A long, largely nonpolar helical surface poses a problem of fit: a binder must cover its aromatic and aliphatic side chains while accommodating the polar groups beside them. The site on this target, an ESAT-6-like protein from Clostridium, was such a surface, and the starting design was a 75-residue minibinder that lay against it with its second and third helices. All structures and binding effects described here are computed estimates, which only experiments could confirm.

Target sequence: MADKIRLTVSEIDHTASVFAKNGQDIENVLKALTNEKNKLVSSWEGDAAKAFSSEFDQFAPQVTQFAKLVEQIGQQLKSASKTMQDTDAKVASALHR

Starting binder sequence: SLEEAFERRVREIIERSGGNPAKAYRGFMALYLEMGAEVMRSGSDEEMEEMKRARRRLFRVIVEDAERVREELLQ

Co-folded model of the target and the binder:
């Protein structure tokens, strides 16, 4: 019972960390792909290159918002874990009184 | 069509991601850059528009999958 509950909190904490890191990884991938896009566009002068560059640039802010969503999932999981820990501590304190 | 091929590859990316939004996103962005480079080589306006529609639709699916994962984890 107690070990199972601690493991559940530990699993939630781990998942929260994974989502937080994944959000940062999304931003890093966006940065890397933006650099690759700029190289492609600079070596391929034409209307198609301009159209793709414009599409990419319009899309990039949506990717940033998605990265924040992923990070927020991590924060929500961390808050849930803390709530579970606080509830367990309150029950344990009440029982010792 | 380009759109149909894109949709097929996206479903594979989501399945391989196993509920990991960043893994799904990473696969999606690799595919998007690949398709963009191909469309630039062809110079086809129609293929460019197909890619834009597919990207918009596919990214929405990626976002919705992440929201579903959040609801499942927090329920």
């Amino acid at each position: 019972m107690a070990d199972k509950i601690r493991l559940t909190v530990s699993e939630i904490d781990h998942t929260a960390s994974v989502f937080a890191k994944n959000g940062q990884d999304i931003e890093n991938v966006l940065k890397a792909l933006t650099n690759e896009k700029n190289k492609l566009v600079s070596s391929w002068e034409g209307d198609a290159a301009k159209a793709f560059s414009s599409e990419f640039d319009q899309f990039a802010p949506q990717v940033t918002q998605f990265a924040k969503l992923v990070e927020q999932i991590g924060q929500q999981l961390k808050s849930a874990s803390k709530t579970m820990q606080d509830t367990d501590a309150k029950v344990a304190s009440a029982l010792h009184r | 069509s380009l759109e149909e091929a894109f949709e097929r590859r996206v479903r594979e990316i989501i399945e391989r991601s196993g509920g990991n939004p960043a893994k799904a996103y990473r696969g999606f962005m690799a595919l998007y850059l690949e398709m963009g480079a191909e469309v630039m080589r062809s110079g086809s306006d129609e293929e460019m528009e197909e890619m834009k529609r597919a990207r918009r639709r596919l990214f929405r699916v990626i976002v919705e999958d992440a929201e579903r994962v959040r609801e499942e984890l927090l329920q």

Each design introduced substitutions into the baseline, meaning the best binder up to that point.

## Design 1: Phe59→Ile, Ile62→Val, Glu67→Asp

Three side chains on binder helix 3 were shortened. Binder Phe59 had touched target Phe59, Gln62, Val63 and Phe66, while binder Ile62 and Glu67 had met target Phe66 and Leu69, respectively. The design scored far below the baseline. No reliable binding arrangement emerged, perhaps because the smaller residues together left the helix poorly packed against the target.

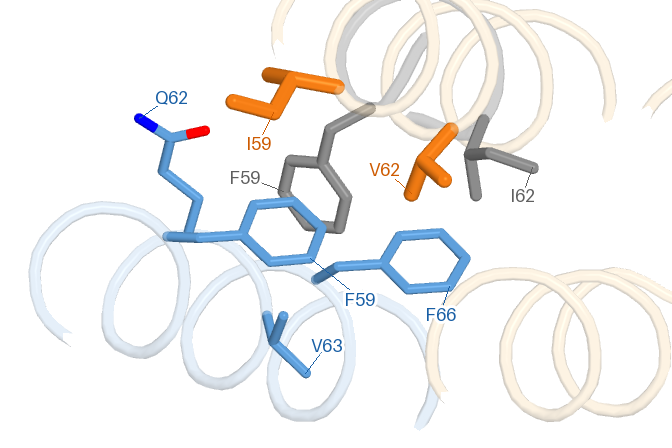
Phe59→Ile and Ile62→Val, with old side chains in gray, new ones in orange, and target Phe59, Gln62, Val63 and Phe66 in blue. Only one of the repeated predictions is pictured each time, with dashes for its possible hydrogen bonds; a bond that most other predictions lack is treated as absent in the text.

## Design 2: Ala22→His, Met29→Ile, Gly43→Trp

On binder helix 2, Ala22 had rested against target Asn22, and Met29 against target Leu33, Phe56 and Phe59. The binder's loop residue Gly43 had grazed target Ala48. The calculation strongly disfavored the combination and could not place it with confidence. Added bulk or a β-branched residue in the helix might have been responsible.

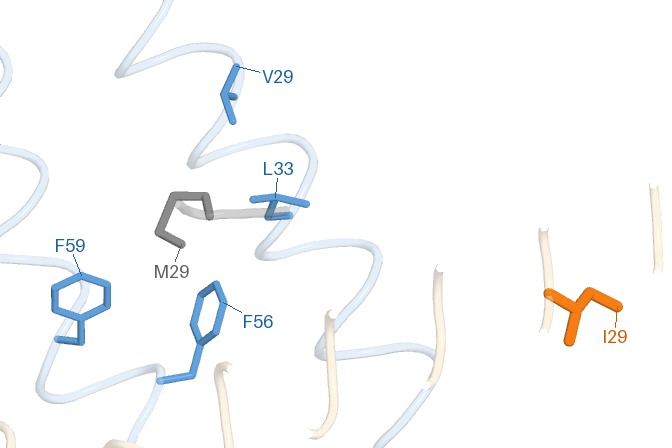
Met29→Ile beside target Val29, Leu33, Phe56 and Phe59.

## Design 3: Phe59→Tyr

This substitution added a hydroxyl to the binder ring lying among target Phe59, Gln62, Val63 and Phe66. It was predicted to destabilize the complex greatly. The binder's position became uncertain, suggesting that this mostly nonpolar patch lacked room or a hydrogen-bond partner for the hydroxyl.

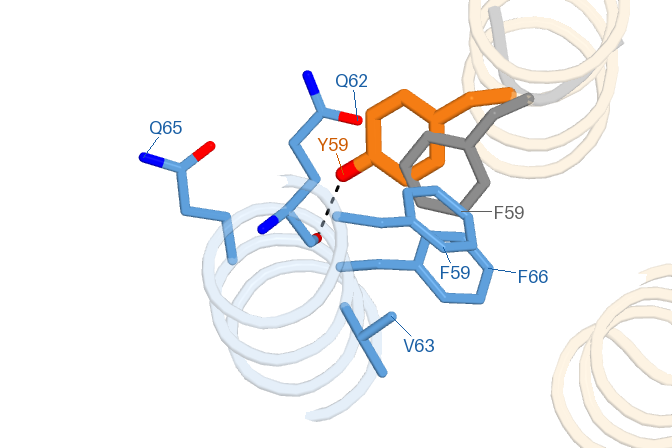
Phe59→Tyr among target Phe59, Gln62, Val63, Gln65 and Phe66.

## Design 4: Met48→Leu, Glu49→Arg

Early in binder helix 3, Met48 had contacted target Ala51 and Phe52, whereas its neighbor Glu49 had no consistent partner. The pair came out ahead in the prediction and became the baseline.

Binder Leu48 lay against target Ala51, binder Arg49 made no lasting contact, and binder Arg55 gained a hydrogen bond to target Gln62. Leucine may have fitted more neatly, or the charge reversal may have acted indirectly; the two effects were not separated.

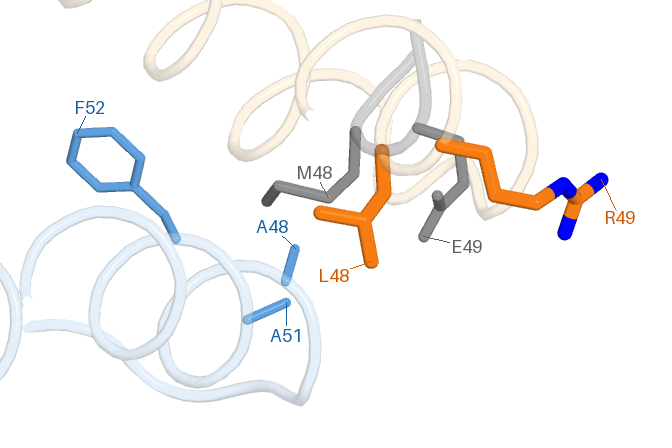
Met48→Leu and Glu49→Arg with target Ala48, Ala51 and Phe52.

## Design 5: Tyr25→Asn

A small amide replaced a ring on binder helix 2 that had touched target Ile26, Val29 and Val63. The substitution was predicted to stabilize the complex and was carried forward.

Asn25 contacted target Ile26 and Phe66. Along the same helix, binder Arg26, Met29 and Leu33 gained contacts with target Val29, Val63 and Glu36, respectively. Removing the bulky ring plausibly let the helix settle more snugly, a reminder that a large contact residue can hinder its neighbors.

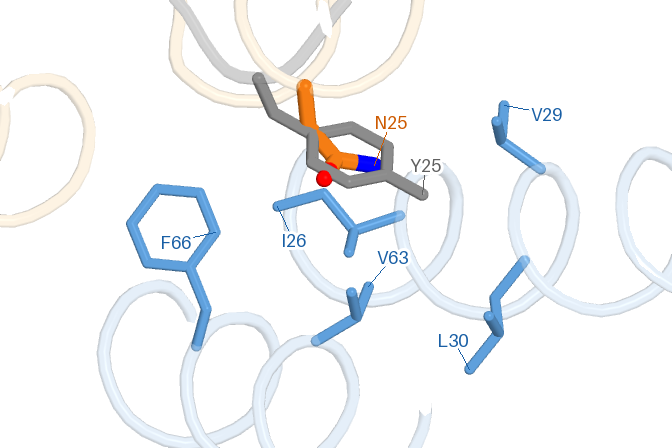
Tyr25→Asn near target Ile26, Val29, Val63 and Phe66.

## Design 6: Ala37→Arg, Met40→Ala

Late in binder helix 2, Ala37 had brushed target Leu40, and binder Met40 had reached target Leu40, Val41, Trp44, Ala49 and Phe52. This design came out far behind in the prediction. The binder docked differently, with its Ala40 against target Val91 and its Arg37 lacking a steady partner. A long, charged residue may have suited the original nonpolar patch poorly.

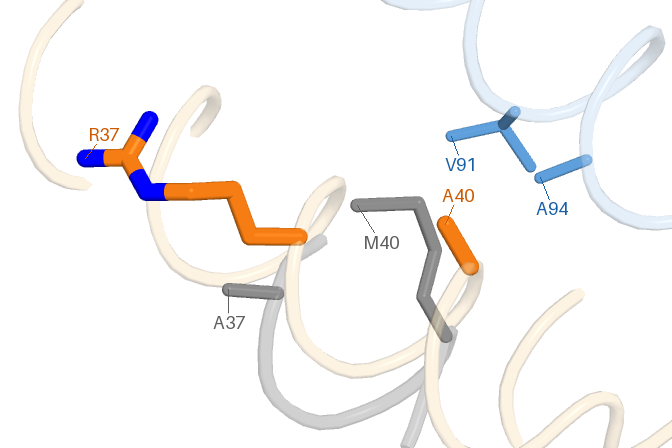
Met40→Ala and Ala37→Arg with target Val91 and Ala94.

## Design 7: Tyr32→Gln, Arg70→Ala

Tyr32 on binder helix 2 had nestled against target Phe52, Phe56 and Phe59, and Arg70 on helix 3 against target Ile73. Replacing both was heavily disfavored by the calculation, leaving no dependable model of the complex. Lost aromatic packing was a likely cause, although shortening the arginine could also have mattered.

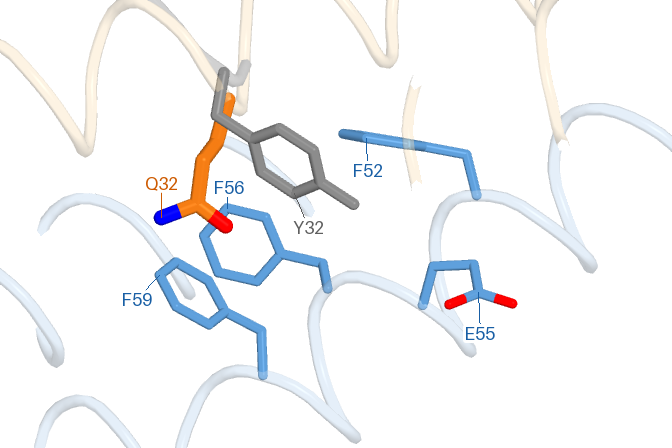
Tyr32→Gln facing target Phe52, Glu55, Phe56 and Phe59.

## Design 8: Ala37→Arg, Met40→Ala, Arg70→Gln

Binder Ala37 and Met40 had faced the patch around target Leu40, and binder Arg70 had touched target Ile73. The result scored far below the baseline and had no well-defined placement. Glutamine at position 70 evidently did not rescue the pair from design 6.

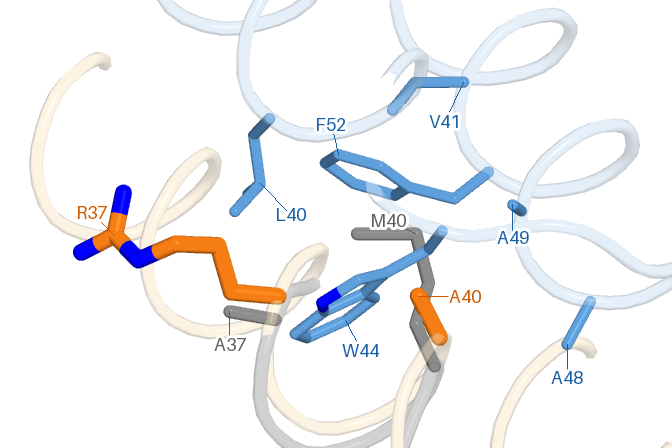
Met40→Ala and Ala37→Arg beside target Leu40, Val41, Trp44 and Phe52.

## Design 9: Leu48→Asp

A carboxylate replaced the binder leucine that, in this baseline, lay on target Ala51 and Phe52. A large destabilization was predicted, and the binder could not be positioned reliably. Aspartate probably paid a price for shedding water beside nonpolar groups, and it also supports helices less well than leucine.

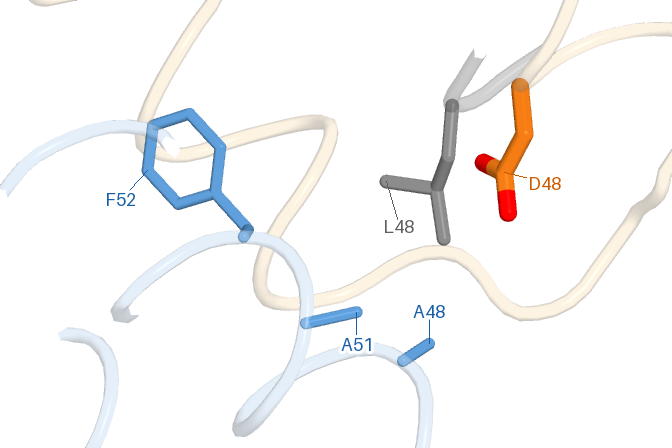
Leu48→Asp next to target Ala48, Ala51 and Phe52.

## Design 10: Phe28→Pro, Met29→Ala, Leu74→Ala

In the middle of binder helix 2, Phe28 had touched target Phe59, and Met29 had touched target Leu33, Phe56, Phe59 and Val63. Leu74, near the binder's end, had met target Leu77. The design fell far behind in the prediction, with no trustworthy arrangement. Proline likely disturbed the helix, while both alanines removed nonpolar surface.

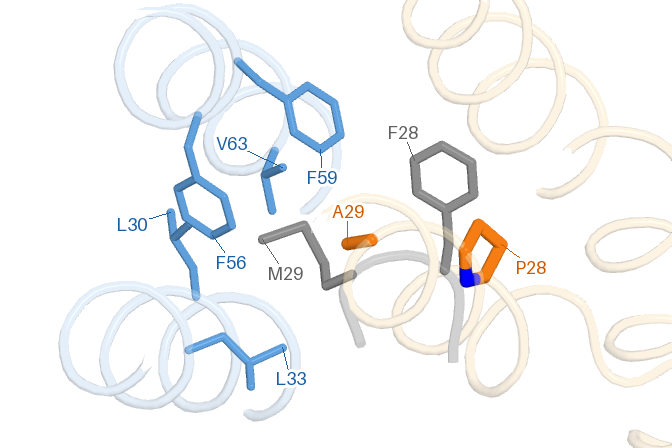
Met29→Ala and Phe28→Pro with target Leu33, Phe56, Phe59 and Val63.

## Design 11: Ala30→Ile, Arg55→Asn, Leu74→Val

Arg55 on binder helix 3 had formed a salt bridge with target Glu55 and leaned on target Phe59. Binder Ala30 had skimmed target Leu33, and binder Leu74 had contacted target Leu77. The calculation strongly disfavored the trio and left its docking unresolved. Short, neutral asparagine could not preserve the salt bridge, which may explain part of the loss.

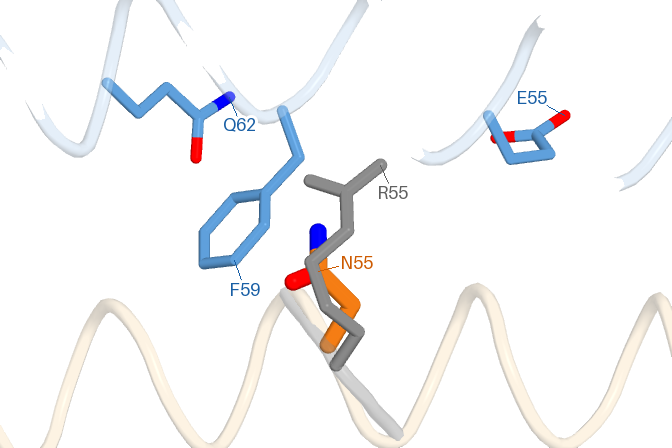
Arg55→Asn near target Glu55, Phe59 and Gln62.

## Design 12: Ala22→Glu, Arg26→Lys

Early in binder helix 2, Ala22 and Arg26 had lain against target Asn22 and Val29, respectively. The substitutions scored far below the baseline. The binder adopted another orientation, its Glu22 only grazing target Gln72 and Gln76 and its Lys26 finding no regular partner. Glutamate may have been too large or too charged for alanine's place.

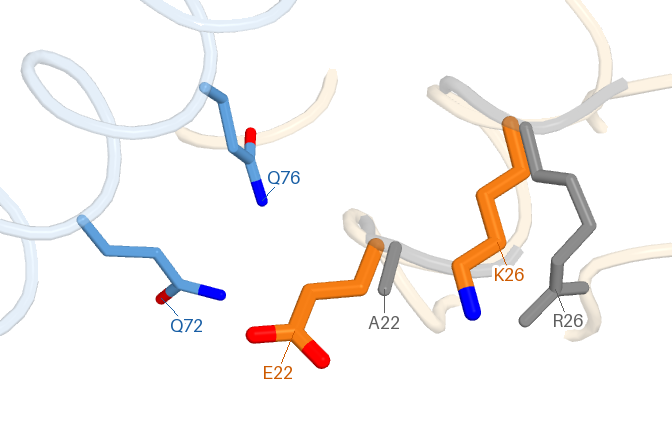
Ala22→Glu and Arg26→Lys with target Gln72 and Gln76.

## Design 13: Met40→Ala, Leu73→His

Binder Met40 had covered the patch around target Trp44, while at the opposite end binder Leu73 had touched target Phe19 and Leu77. Together the changes were predicted to destabilize the complex severely.

The binder shifted, leaving its Ala40 faintly touching target Ala94 and its His73 without steady contact. Binder Asn20 lost its hydrogen bond to target Asn22, and binder Pro21 left target Phe66 and Val70. The more polar histidine may have loosened a nonpolar anchor, though it was not tested alone.

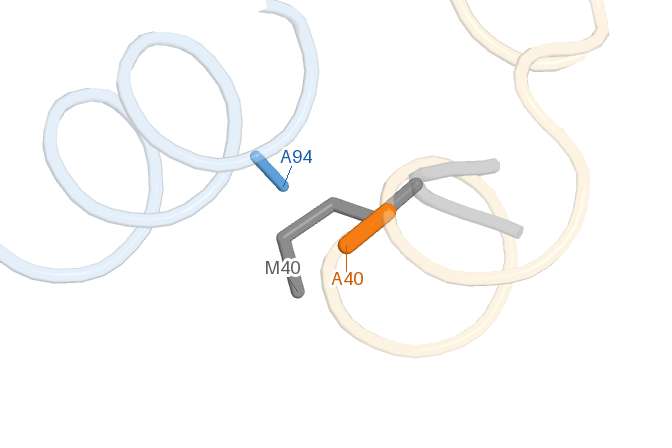
Met40→Ala with target Ala94.

## Design 14: Met40→Gln, Ile62→Thr

Polar residues replaced binder Met40, which had contacted the target's Trp44 and Phe52 region, and binder Ile62, which had contacted target Phe66. The prediction put this design far behind and gave no convincing placement. Burying polar groups at either hydrophobic patch could have been costly.

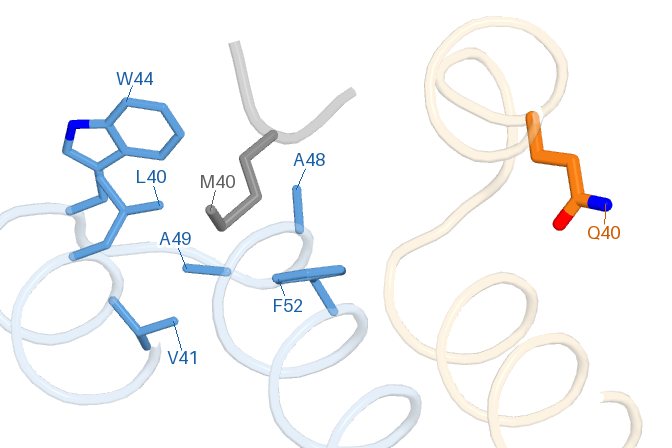
Met40→Gln among target Leu40, Val41, Trp44 and Phe52.

## Design 15: Ala30→Arg, Met35→Phe, Leu48→Phe

On binder helix 2, Ala30 had lightly touched target Leu33 and Met35 had no stable contact; binder Leu48 had rested on target Ala51 and Phe52. The design scored about level with the baseline, which was retained.

Binder Phe48 kept leucine's partners and added target Glu55, binder Arg30 brushed target Leu33 and Glu36, and binder Phe35 stayed unengaged. Binder Val69 and Leu73 gained packing against target Phe19 and Thr15, respectively, while binder Leu33 lost target Glu36. The extra contacts brought no clear computed benefit.

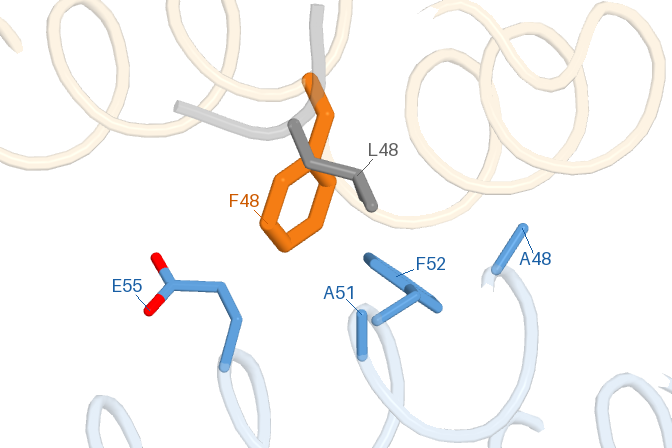
Leu48→Phe beside target Ala48, Ala51, Phe52 and Glu55.

## Design 16: Ala30→Arg, Met40→Ala, Val69→Gln

Binder Ala30 and Val69 had only grazed target Leu33 and Phe19, respectively, whereas binder Met40 had engaged target Leu40, Val41, Trp44, Ala49 and Phe52. The calculation favored this combination, making it the baseline.

Binder Arg30 now lay against target Leu33, and binder Ala40 still reached target Trp44 and Phe52. Binder Ala37 gained contact with target Phe52, binder Gln69 remained marginal, and binder Met29 lost target Phe56. Alanines at 37 and 40 may have allowed a closer approach, but no single substitution could be credited. Met40→Ala had also appeared in three strongly disfavored designs, so its companions apparently mattered.

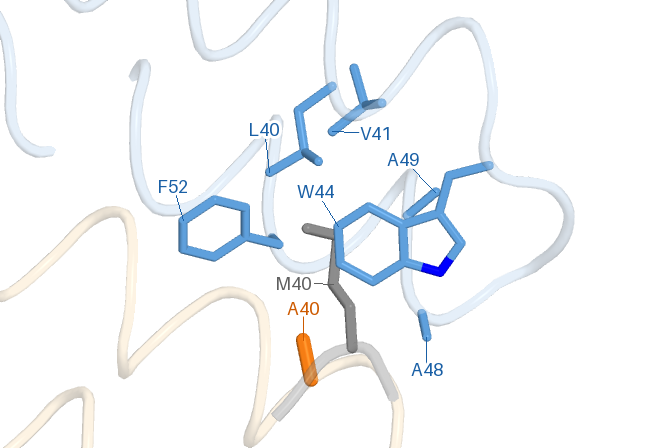
Met40→Ala near target Leu40, Val41, Trp44 and Phe52.

## What the predictions favor

Design 16 was the best overall and scored far above the start, carrying Tyr25→Asn, Ala30→Arg, Met40→Ala, Met48→Leu, Glu49→Arg and Val69→Gln.

Final binder sequence: SLEEAFERRVREIIERSGGNPAKANRGFMRLYLEMGAEVARSGSDEELREMKRARRRLFRVIVEDAERQREELLQ

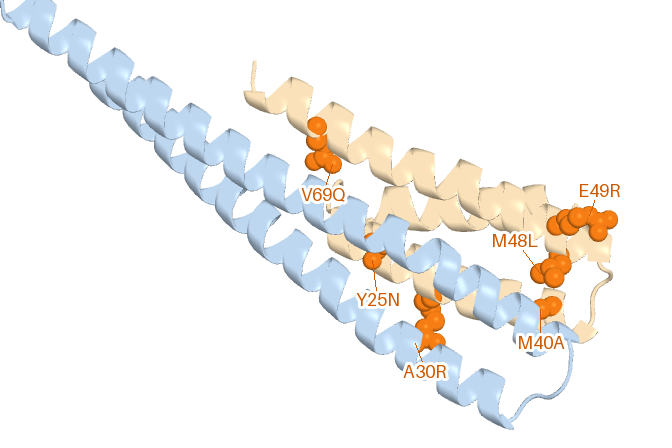
The final complex, with the target in pale blue, the binder in pale orange, and side chains that differ from the start as orange spheres.

The predictions favored a binder with a nonpolar core: Phe28, Met29, Tyr32, Phe59 and Ile62, covering the target's Phe52, Phe56, Phe59 and Phe66. Binder Leu73 and Leu74 extended that surface to target Leu77. Polar links complemented it, from binder Asn20 to target Asn22 and from binder Arg55 to target Glu55 and Gln62.

Single substitutions gave the clearest preferences on the binder: phenylalanine over tyrosine at 59, asparagine over tyrosine at 25, and leucine over aspartate at 48. Grouped changes suggested, less firmly, keeping positions 22 and 37 small and position 40 nonpolar, with alanine there favored only alongside Arg30 and Gln69. Overall, the calculations argued against trimming the aromatic core, putting proline in mid-helix, removing the salt bridge, or making the hydrophobic anchors polar.